A binder for this site on the Glycine-rich domain-containing protein-like target had to solve a mixed chemical problem: covering a nonpolar, largely helical patch bordered by basic side chains and acidic loops. Burying nonpolar surface generally favors association, whereas taking a charged group out of water is costly unless it finds a partner.

The target sequence was: MDILQPSSPSLSTSNPPPCSVDLRDAARRSDSELAEWSDAQLARAIDRYQRFLLLTAKDIRRPVAPTRDIDMMWHLHMLSPKAYFADCMRLFGELLDHDGGFGKGEGELPRLVAVFEETAERWQDQYGEPYVEDEAPTDCWHDCVGRCWHACASDK

The starting design, a helical minibinder of 65 residues, was: MERRRFSRELRRGIEEIKEEVPEMGKPELEGYLKYFKMMLKIAPGPKVVDNIKDIIDLLREQLAQ

Predicted structure:
């Protein structure tokens, strides 16, 4: 893989990108805060989502947990049914389950935290950069009830 | 413009898939069924929920044949 050290979306377009949807355009048309994100914020989130899909494809059996920016791109991707289905079949040979098979309830929180921490380790190993930014890690995903993952919890 | 273009586009995509259901094989039917069940979990808004439930029913009916 020729890595121009993915600091730009052009790498995503020089290979068949994991996500075939124009997520920048989808974000601009959305009803969410994504429509107001800067071009730089979107480009970073899109690049991180593409890398997240590649990481997932290395072993589809291992559950993964997204950061907030990645999860917002994942939702956008899923809003294009035929593209999402085709991309998943090409990448994984099966549909990627967004909720990761986690049930709801407080009993699932420790497992979700463990999966998130493992995902962060895999990300660091694969890409040589941190998965989580060092700012305001206490921001909680109120829209992700069944995925109350690390962004809401302090790192112990 | 406050129009929810995304919701309208998703509904149109659903209608296109409905037209293809009779020609789908079992793996495709099962895949789309799983996909639309996931879409209900992320609560895509009231305008599209009924459309999702309708295509889920259609997929289930086709699988039963």
């Amino acid at each position: 893989m020729d890595i121009l050290q993915p600091s730009s979306p052009s790498l995503s377009t020089s290979n068949p990108p994991p996500c075939s949807v124009d997520l920048r355009d989808a974000a601009r048309r959305s009803d969410s805060e994504l429509a107001e994100w800067s071009d730089a914020q979107l480009a970073r989130a899109i690049d991180r989502y593409q890398r997240f899909l590649l990481l997932t494809a290395k072993d589809i059996r291992r559950p993964v947990a997204p950061t907030r920016d990645i999860d917002m791109m994942w939702h956008l991707h899923m809003l294009s049914p035929k593209a999402y289905f085709a991309d998943c079949m090409r990448l994984f040979g099966e549909l990627l389950d967004h909720d990761g098979g986690f049930g709801k309830g407080e009993g699932e929180l420790p497992r979700l935290v463990a999966v998130f921490e493992e995902t962060a380790e895999r990300w660091q190993d694969q890409y040589g950069e941190p998965y989580v930014e060092d700012e305001a890690p206490t921001d909680c995903w109120h829209d992700c009830v069944g995925r109350c993952w690390h962004a809401c919890a302090s790192d112990k | 413009m406050e129009r929810r273009r995304f919701s309208r586009e998703l509904r149109r995509g659903i209608e296109e898939i409905k037209e293809e259901v009779p020609e789908m094989g079992k793996p495709e039917l099962e895949g789309y069924l799983k996909y639309f069940k996931m879409m209900l979990k992320i609560a895509p808004g009231p305008k599209v929920v009924d459309n999702i439930k309708d295509i889920i029913d259609l997929l289930r009916e086709q699988l039963a044949q």

All structures and binding effects described here were predicted by computation, and none was measured in a laboratory.

In the starting model, the binder's first helix ran past target residues R29, L76, L79, P81 and K82. Its second helix lay against M78, P81, Y84 and F85 and reached the loop from L95 to D99. Each trial altered the best design so far, called the parent, and was compared with it.

Trial 1 made the substitution K34L in the binder's second helix, where the lysine had rested against target L95 and hydrogen-bonded to its backbone. Predicted binding was reduced, and the lysine was kept. Leucine still touched L95 but could not form the hydrogen bond. The cost may have come from losing that bond or, more generally, from losing a polar group beside the loop.

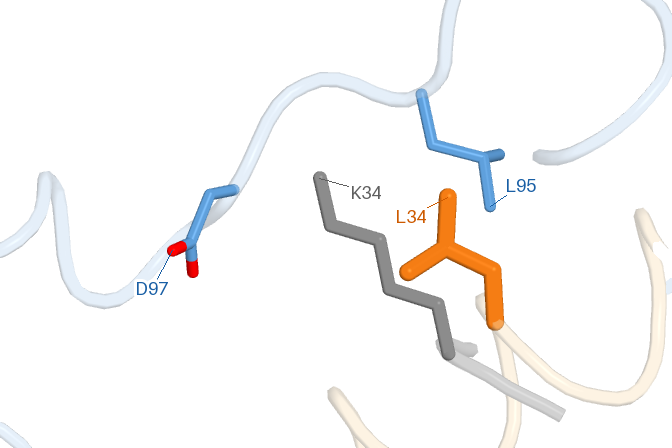
K34L is shown near target L95 and D97, with the old side chain in gray, the new one in orange and the target's residues in blue. Only one of the repeated predictions is pictured each time, with dashes for its possible hydrogen bonds; some don't hold up in repeat predictions, and the text doesn't count them.

Trial 2 introduced I17R in the first helix, replacing an isoleucine that lay against target P81 and K82. Predicted affinity decreased sharply. The arginine placed its positive charge near K82, and the binder shifted on the target. Binder R8 and K41 gained salt bridges to target D31 and D97, respectively, but binder L10 left P81, Y32 left F85, and K34 lost its hydrogen bond to L95. Charge repulsion and the longer side chain probably displaced the binder, and the new ion pairs did not compensate.

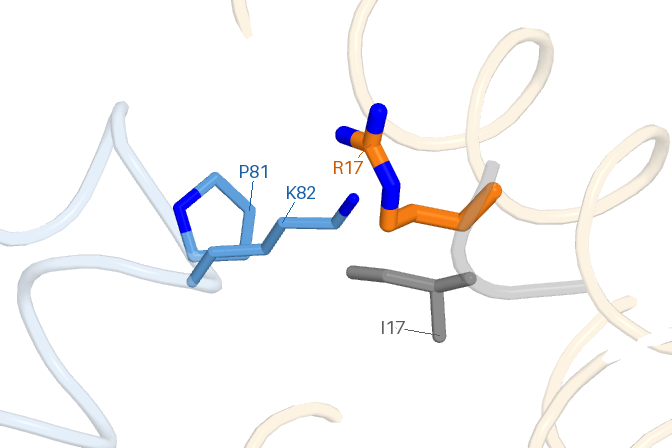
I17R is shown with target P81 and K82.

In trial 3, Y32V replaced a second-helix tyrosine that leaned on target F85. The substitution was computed to be strongly unfavorable. The variant could not be placed reliably on the target, so its contacts were unknown. A short, branched valine presumably could not reach F85 as the aromatic ring had, and valine is also a relatively poor helix former.

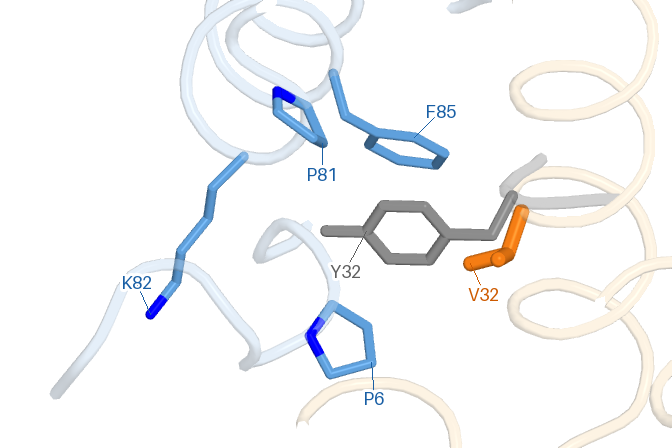
Y32V is shown with target P6, P81, K82 and F85.

Trial 4 combined two substitutions in the second helix, P27A/K34E. The proline had only grazed target F85, while the lysine had made its hydrogen bond and side-chain contact with L95. Predicted binding was essentially unchanged, and the parent was retained. Alanine likewise grazed F85, and glutamate touched L95 without the hydrogen bond. Set beside K34L, this suggested that the bond was dispensable if position 34 stayed polar, although an offsetting contribution from P27A could not be excluded.

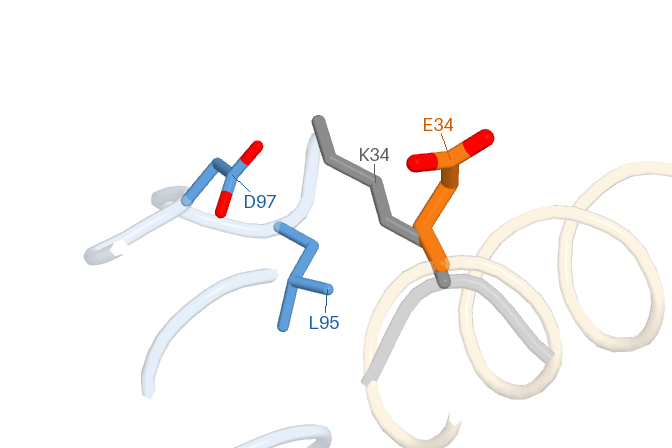
K34E is shown with target L95 and D97.

Trial 5 tested L10R, at a first-helix leucine that sat against target P81. The variant was expected to be a much weaker binder, and its model gave no dependable binding orientation. A proline ring offers a hydrocarbon surface with nothing to neutralize a charge, so arginine probably removed a nonpolar contact while adding a desolvation penalty.

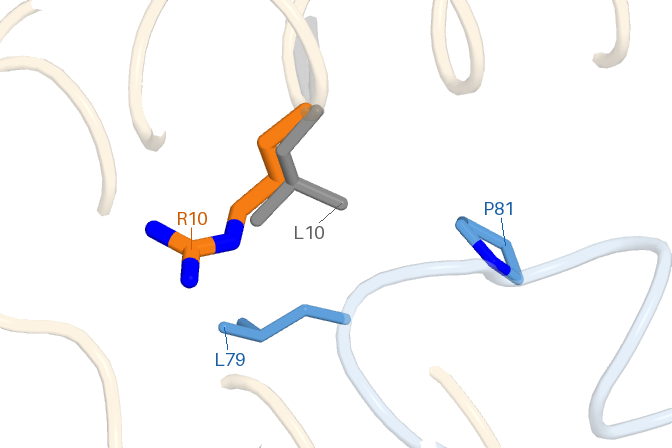
The L10R variant is overlaid on the parent's pose, with target L79 and P81.

Trial 6 made the substitution E9W, at a first-helix glutamate that formed a salt bridge with target R29. Predicted affinity decreased. The tryptophan lay against R29, exchanging an ion pair for contact with a large ring. Either the missing charge or the added bulk could have been responsible, and this trial alone could not distinguish them.

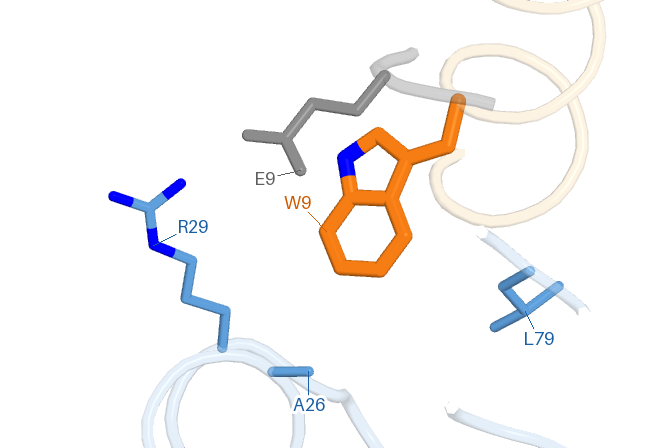
E9W is shown with target A26, R29 and L79.

Trial 7 introduced Y35W in the second helix. The tyrosine had nestled among target M78, P81 and Y84 and donated a hydrogen bond to the backbone of M78. Predicted binding was greatly reduced, and no reliable complex emerged. Tryptophan is larger than tyrosine and lacks its hydroxyl, so aromatic character alone was apparently insufficient at this position.

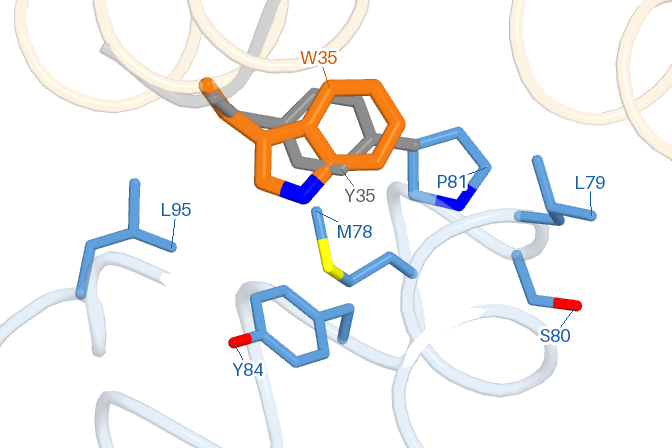
Y35W is shown with target M78, L79, S80, P81, Y84 and L95.

In trial 8, I55T changed a third-helix isoleucine that had no persistent contact with the target. The substitution was computed to be favorable, and this variant became the parent. Threonine made no lasting contact either, so the interface did not explain the result. An indirect effect on the arrangement of the binder's helices was one possibility.

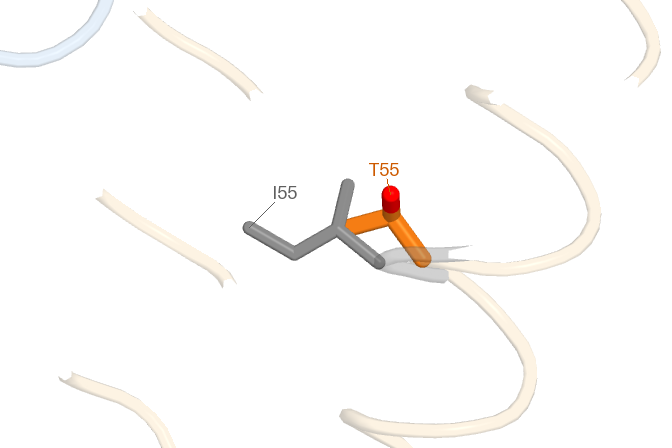
I55T is shown, with no target residue near enough to be drawn.

Trial 9 added E16F to the parent carrying I55T. This first-helix glutamate had lain at the margin of the interface, just brushing target K82. Predicted affinity decreased greatly, even though phenylalanine made fuller contact with K82. The glutamate may have supplied a useful negative charge near the lysine, or the ring may have been poorly suited to a partly exposed position.

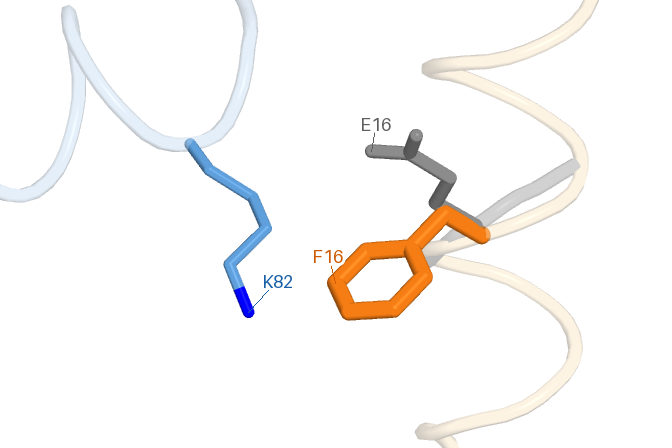
E16F is shown with target K82.

Trial 10 tested M38R in the second helix, where the methionine had rested on target L95 and D97. The substitution was computed to be highly unfavorable. Arginine formed salt bridges with target D97 and D99, which in isolation would have looked attractive. A likely explanation was that these did not repay the cost of partly burying a charge and giving up the methionine's nonpolar fit.

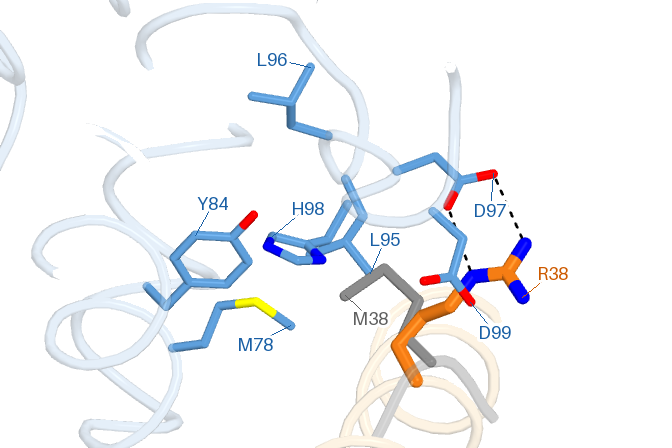
M38R is shown with target M78, Y84 and the loop from L95 to D99.

Trial 11 returned to binder position 9 with E9G, removing the side chain that paired with target R29. Predicted binding was about the same, and the glutamate stayed in the parent. Glycine had no stable contact with the target, which implied that the salt bridge contributed little overall. The earlier result with tryptophan was therefore more plausibly due to its bulky ring than to the loss of the ion pair.

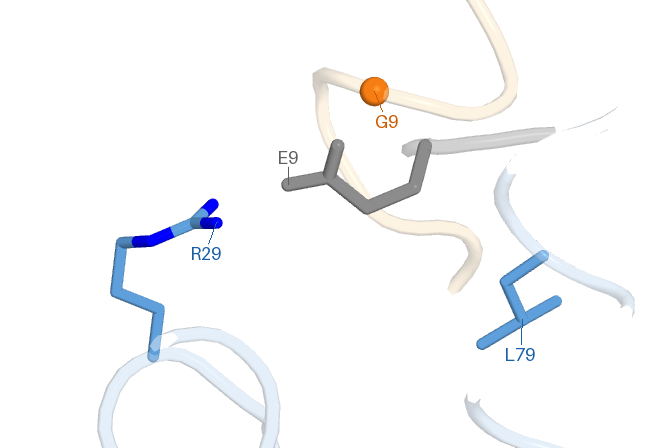
E9G is shown with target R29 and L79.

Trial 12 made two first-helix substitutions, F6N/I17V. In the parent, the phenylalanine touched target L79, and the isoleucine touched P81 and K82. Predicted binding was improved, and both substitutions were carried forward alongside I55T. Asparagine kept the contact with L79, while valine only skimmed P81 and K82. Elsewhere, the backbone of binder R4 gained a hydrogen bond to target D31, and binder M38 gained contact with target H98. The smaller side chains may have let the start of the helix settle nearer the D31 loop, but neither substitution could be credited separately.

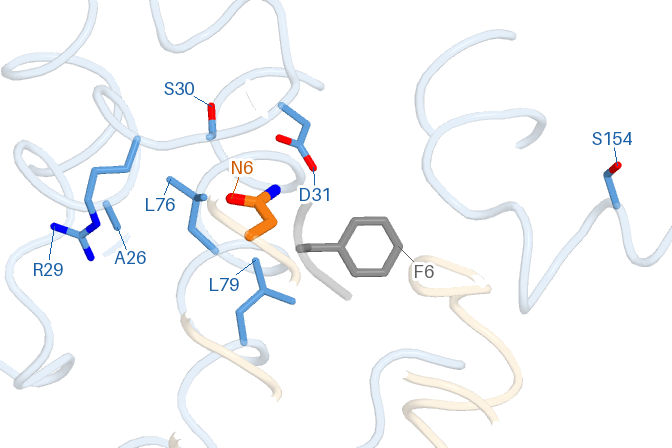
F6N is shown with nearby target residues, including R29, S30, D31, L76 and L79.

Trial 13 applied N6L/E9R to this new parent, in which the asparagine lay against target L79 and the glutamate still paired with R29. Predicted affinity was effectively unchanged, so neither substitution was adopted. Leucine maintained the L79 contact. Arginine formed a salt bridge with target D25 and touched A26, but also approached the positive charge of R29, and the backbones of binder R4 and R5 lost their hydrogen bonds to target D31. The gains and losses may have roughly cancelled.

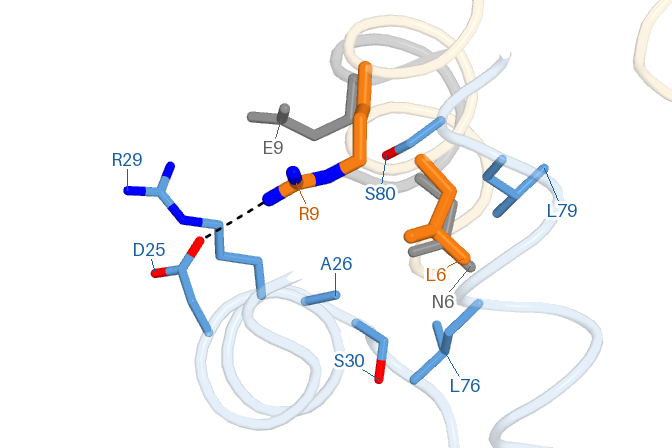
N6L/E9R is shown with nearby target residues, including D25, A26, R29 and L79.

In trial 14, E9K alone reversed the charge of the binder residue paired with target R29. The variant was expected to be a stronger binder and became the parent. Lysine made only glancing contact with target L79 and S80, but binder N6 gained hydrogen bonds to target D31, involving both its own backbone and that of D31. The benefit thus seemed indirect, perhaps arising from a better seating of the helix against the loop. Simply breaking the salt bridge was unlikely to be the whole reason, since glycine had been neutral in an earlier parent.

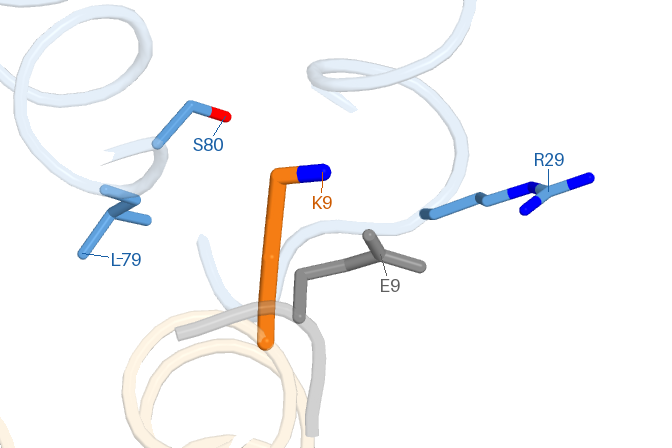
E9K is shown with target R29, L79 and S80.

Trial 15 introduced R4S/R5Y near the binder's amino terminus. Both arginines had hydrogen-bonded through their backbones to target D31, and R5 also lay against S30 and D31. The pair was computed to be roughly neutral and was not kept. Serine touched D31 and hydrogen-bonded to it, while tyrosine retained the backbone bond and rested on target R29. Binder N6 lost its bond to the D31 backbone. This tolerance was consistent with an attachment that depended more on the main chain than on the arginine side chains.

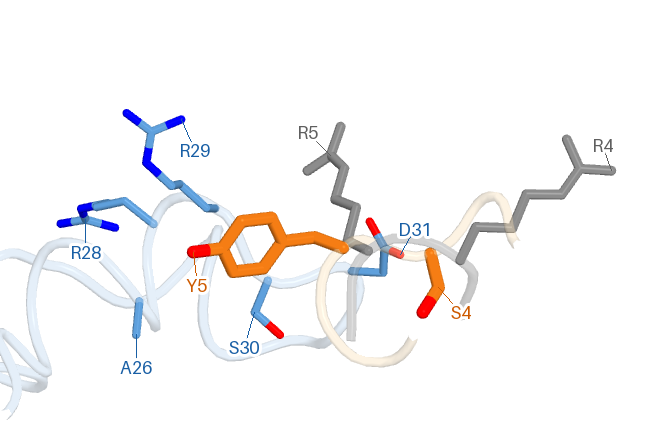
R4S/R5Y is shown with target A26, R28, R29, S30 and D31.

Trial 16 tested Y35W again, now in a parent whose tyrosine touched target P81, Y84 and L95 and still hydrogen-bonded to the M78 backbone. Predicted binding was severely reduced. Tryptophan contacted M78, P81, Y84 and L95, but the hydrogen bond was gone, and binder M39 and I42 both lost contact with target M78. The larger ring probably propped the second helix away from the surface, which would also account for the result of trial 7.

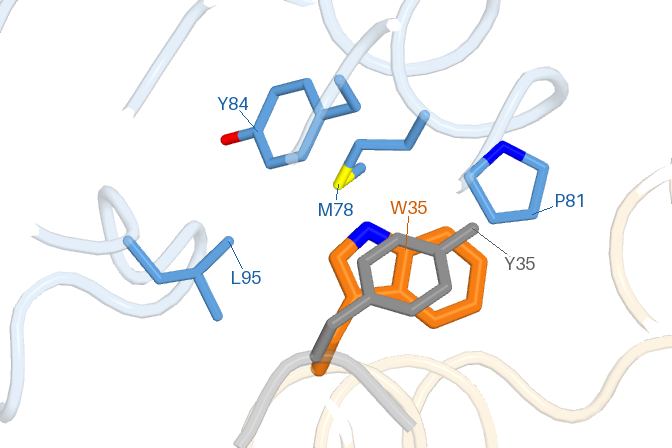
Y35W is shown with target M78, P81, Y84 and L95.

The best design overall was the one produced in trial 14, carrying F6N/E9K/I17V/I55T. It was expected to be a much stronger binder than the starting design, and its interface was modelled with confidence.

Its sequence was: MERRRNSRKLRRGIEEVKEEVPEMGKPELEGYLKYFKMMLKIAPGPKVVDNIKDTIDLLREQLAQ

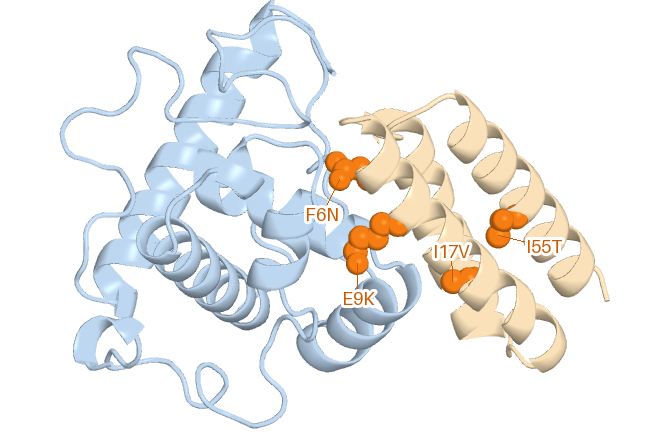
The whole final complex is shown with the target in pale blue, the binder in pale orange and the side chains that differ from the start as orange spheres.

Taken together, the predictions favored a binder that covered the target's nonpolar patch with closely fitting, uncharged side chains. Binder position 35 called for tyrosine, with its ring against target P81 and Y84 and its hydroxyl bonded to the M78 backbone. Around it, the models preferred leucine at position 10 against L79 and P81, an aromatic ring at 32 against F85, and methionine at 38 between M78 and the acidic loop. Binder M39 and I42 also covered target M78, and binder E20 and K41 formed salt bridges with target K82 and D99, respectively, though these positions were never varied.

At the edges, the predictions favored hydrogen bonds from binder residues 4 to 6 to target D31, asparagine at 6 together with valine at 17, lysine at 9, glutamate at 16 and probably a polar residue at 34. Threonine was preferred at 55, away from the interface. The changes to avoid were arginine at 10, 17 or 38, valine at 32, tryptophan at 35, and large rings at 9 or 16. On this target, an added salt bridge or a broader contact did not raise predicted affinity when it came at the expense of the nonpolar fit.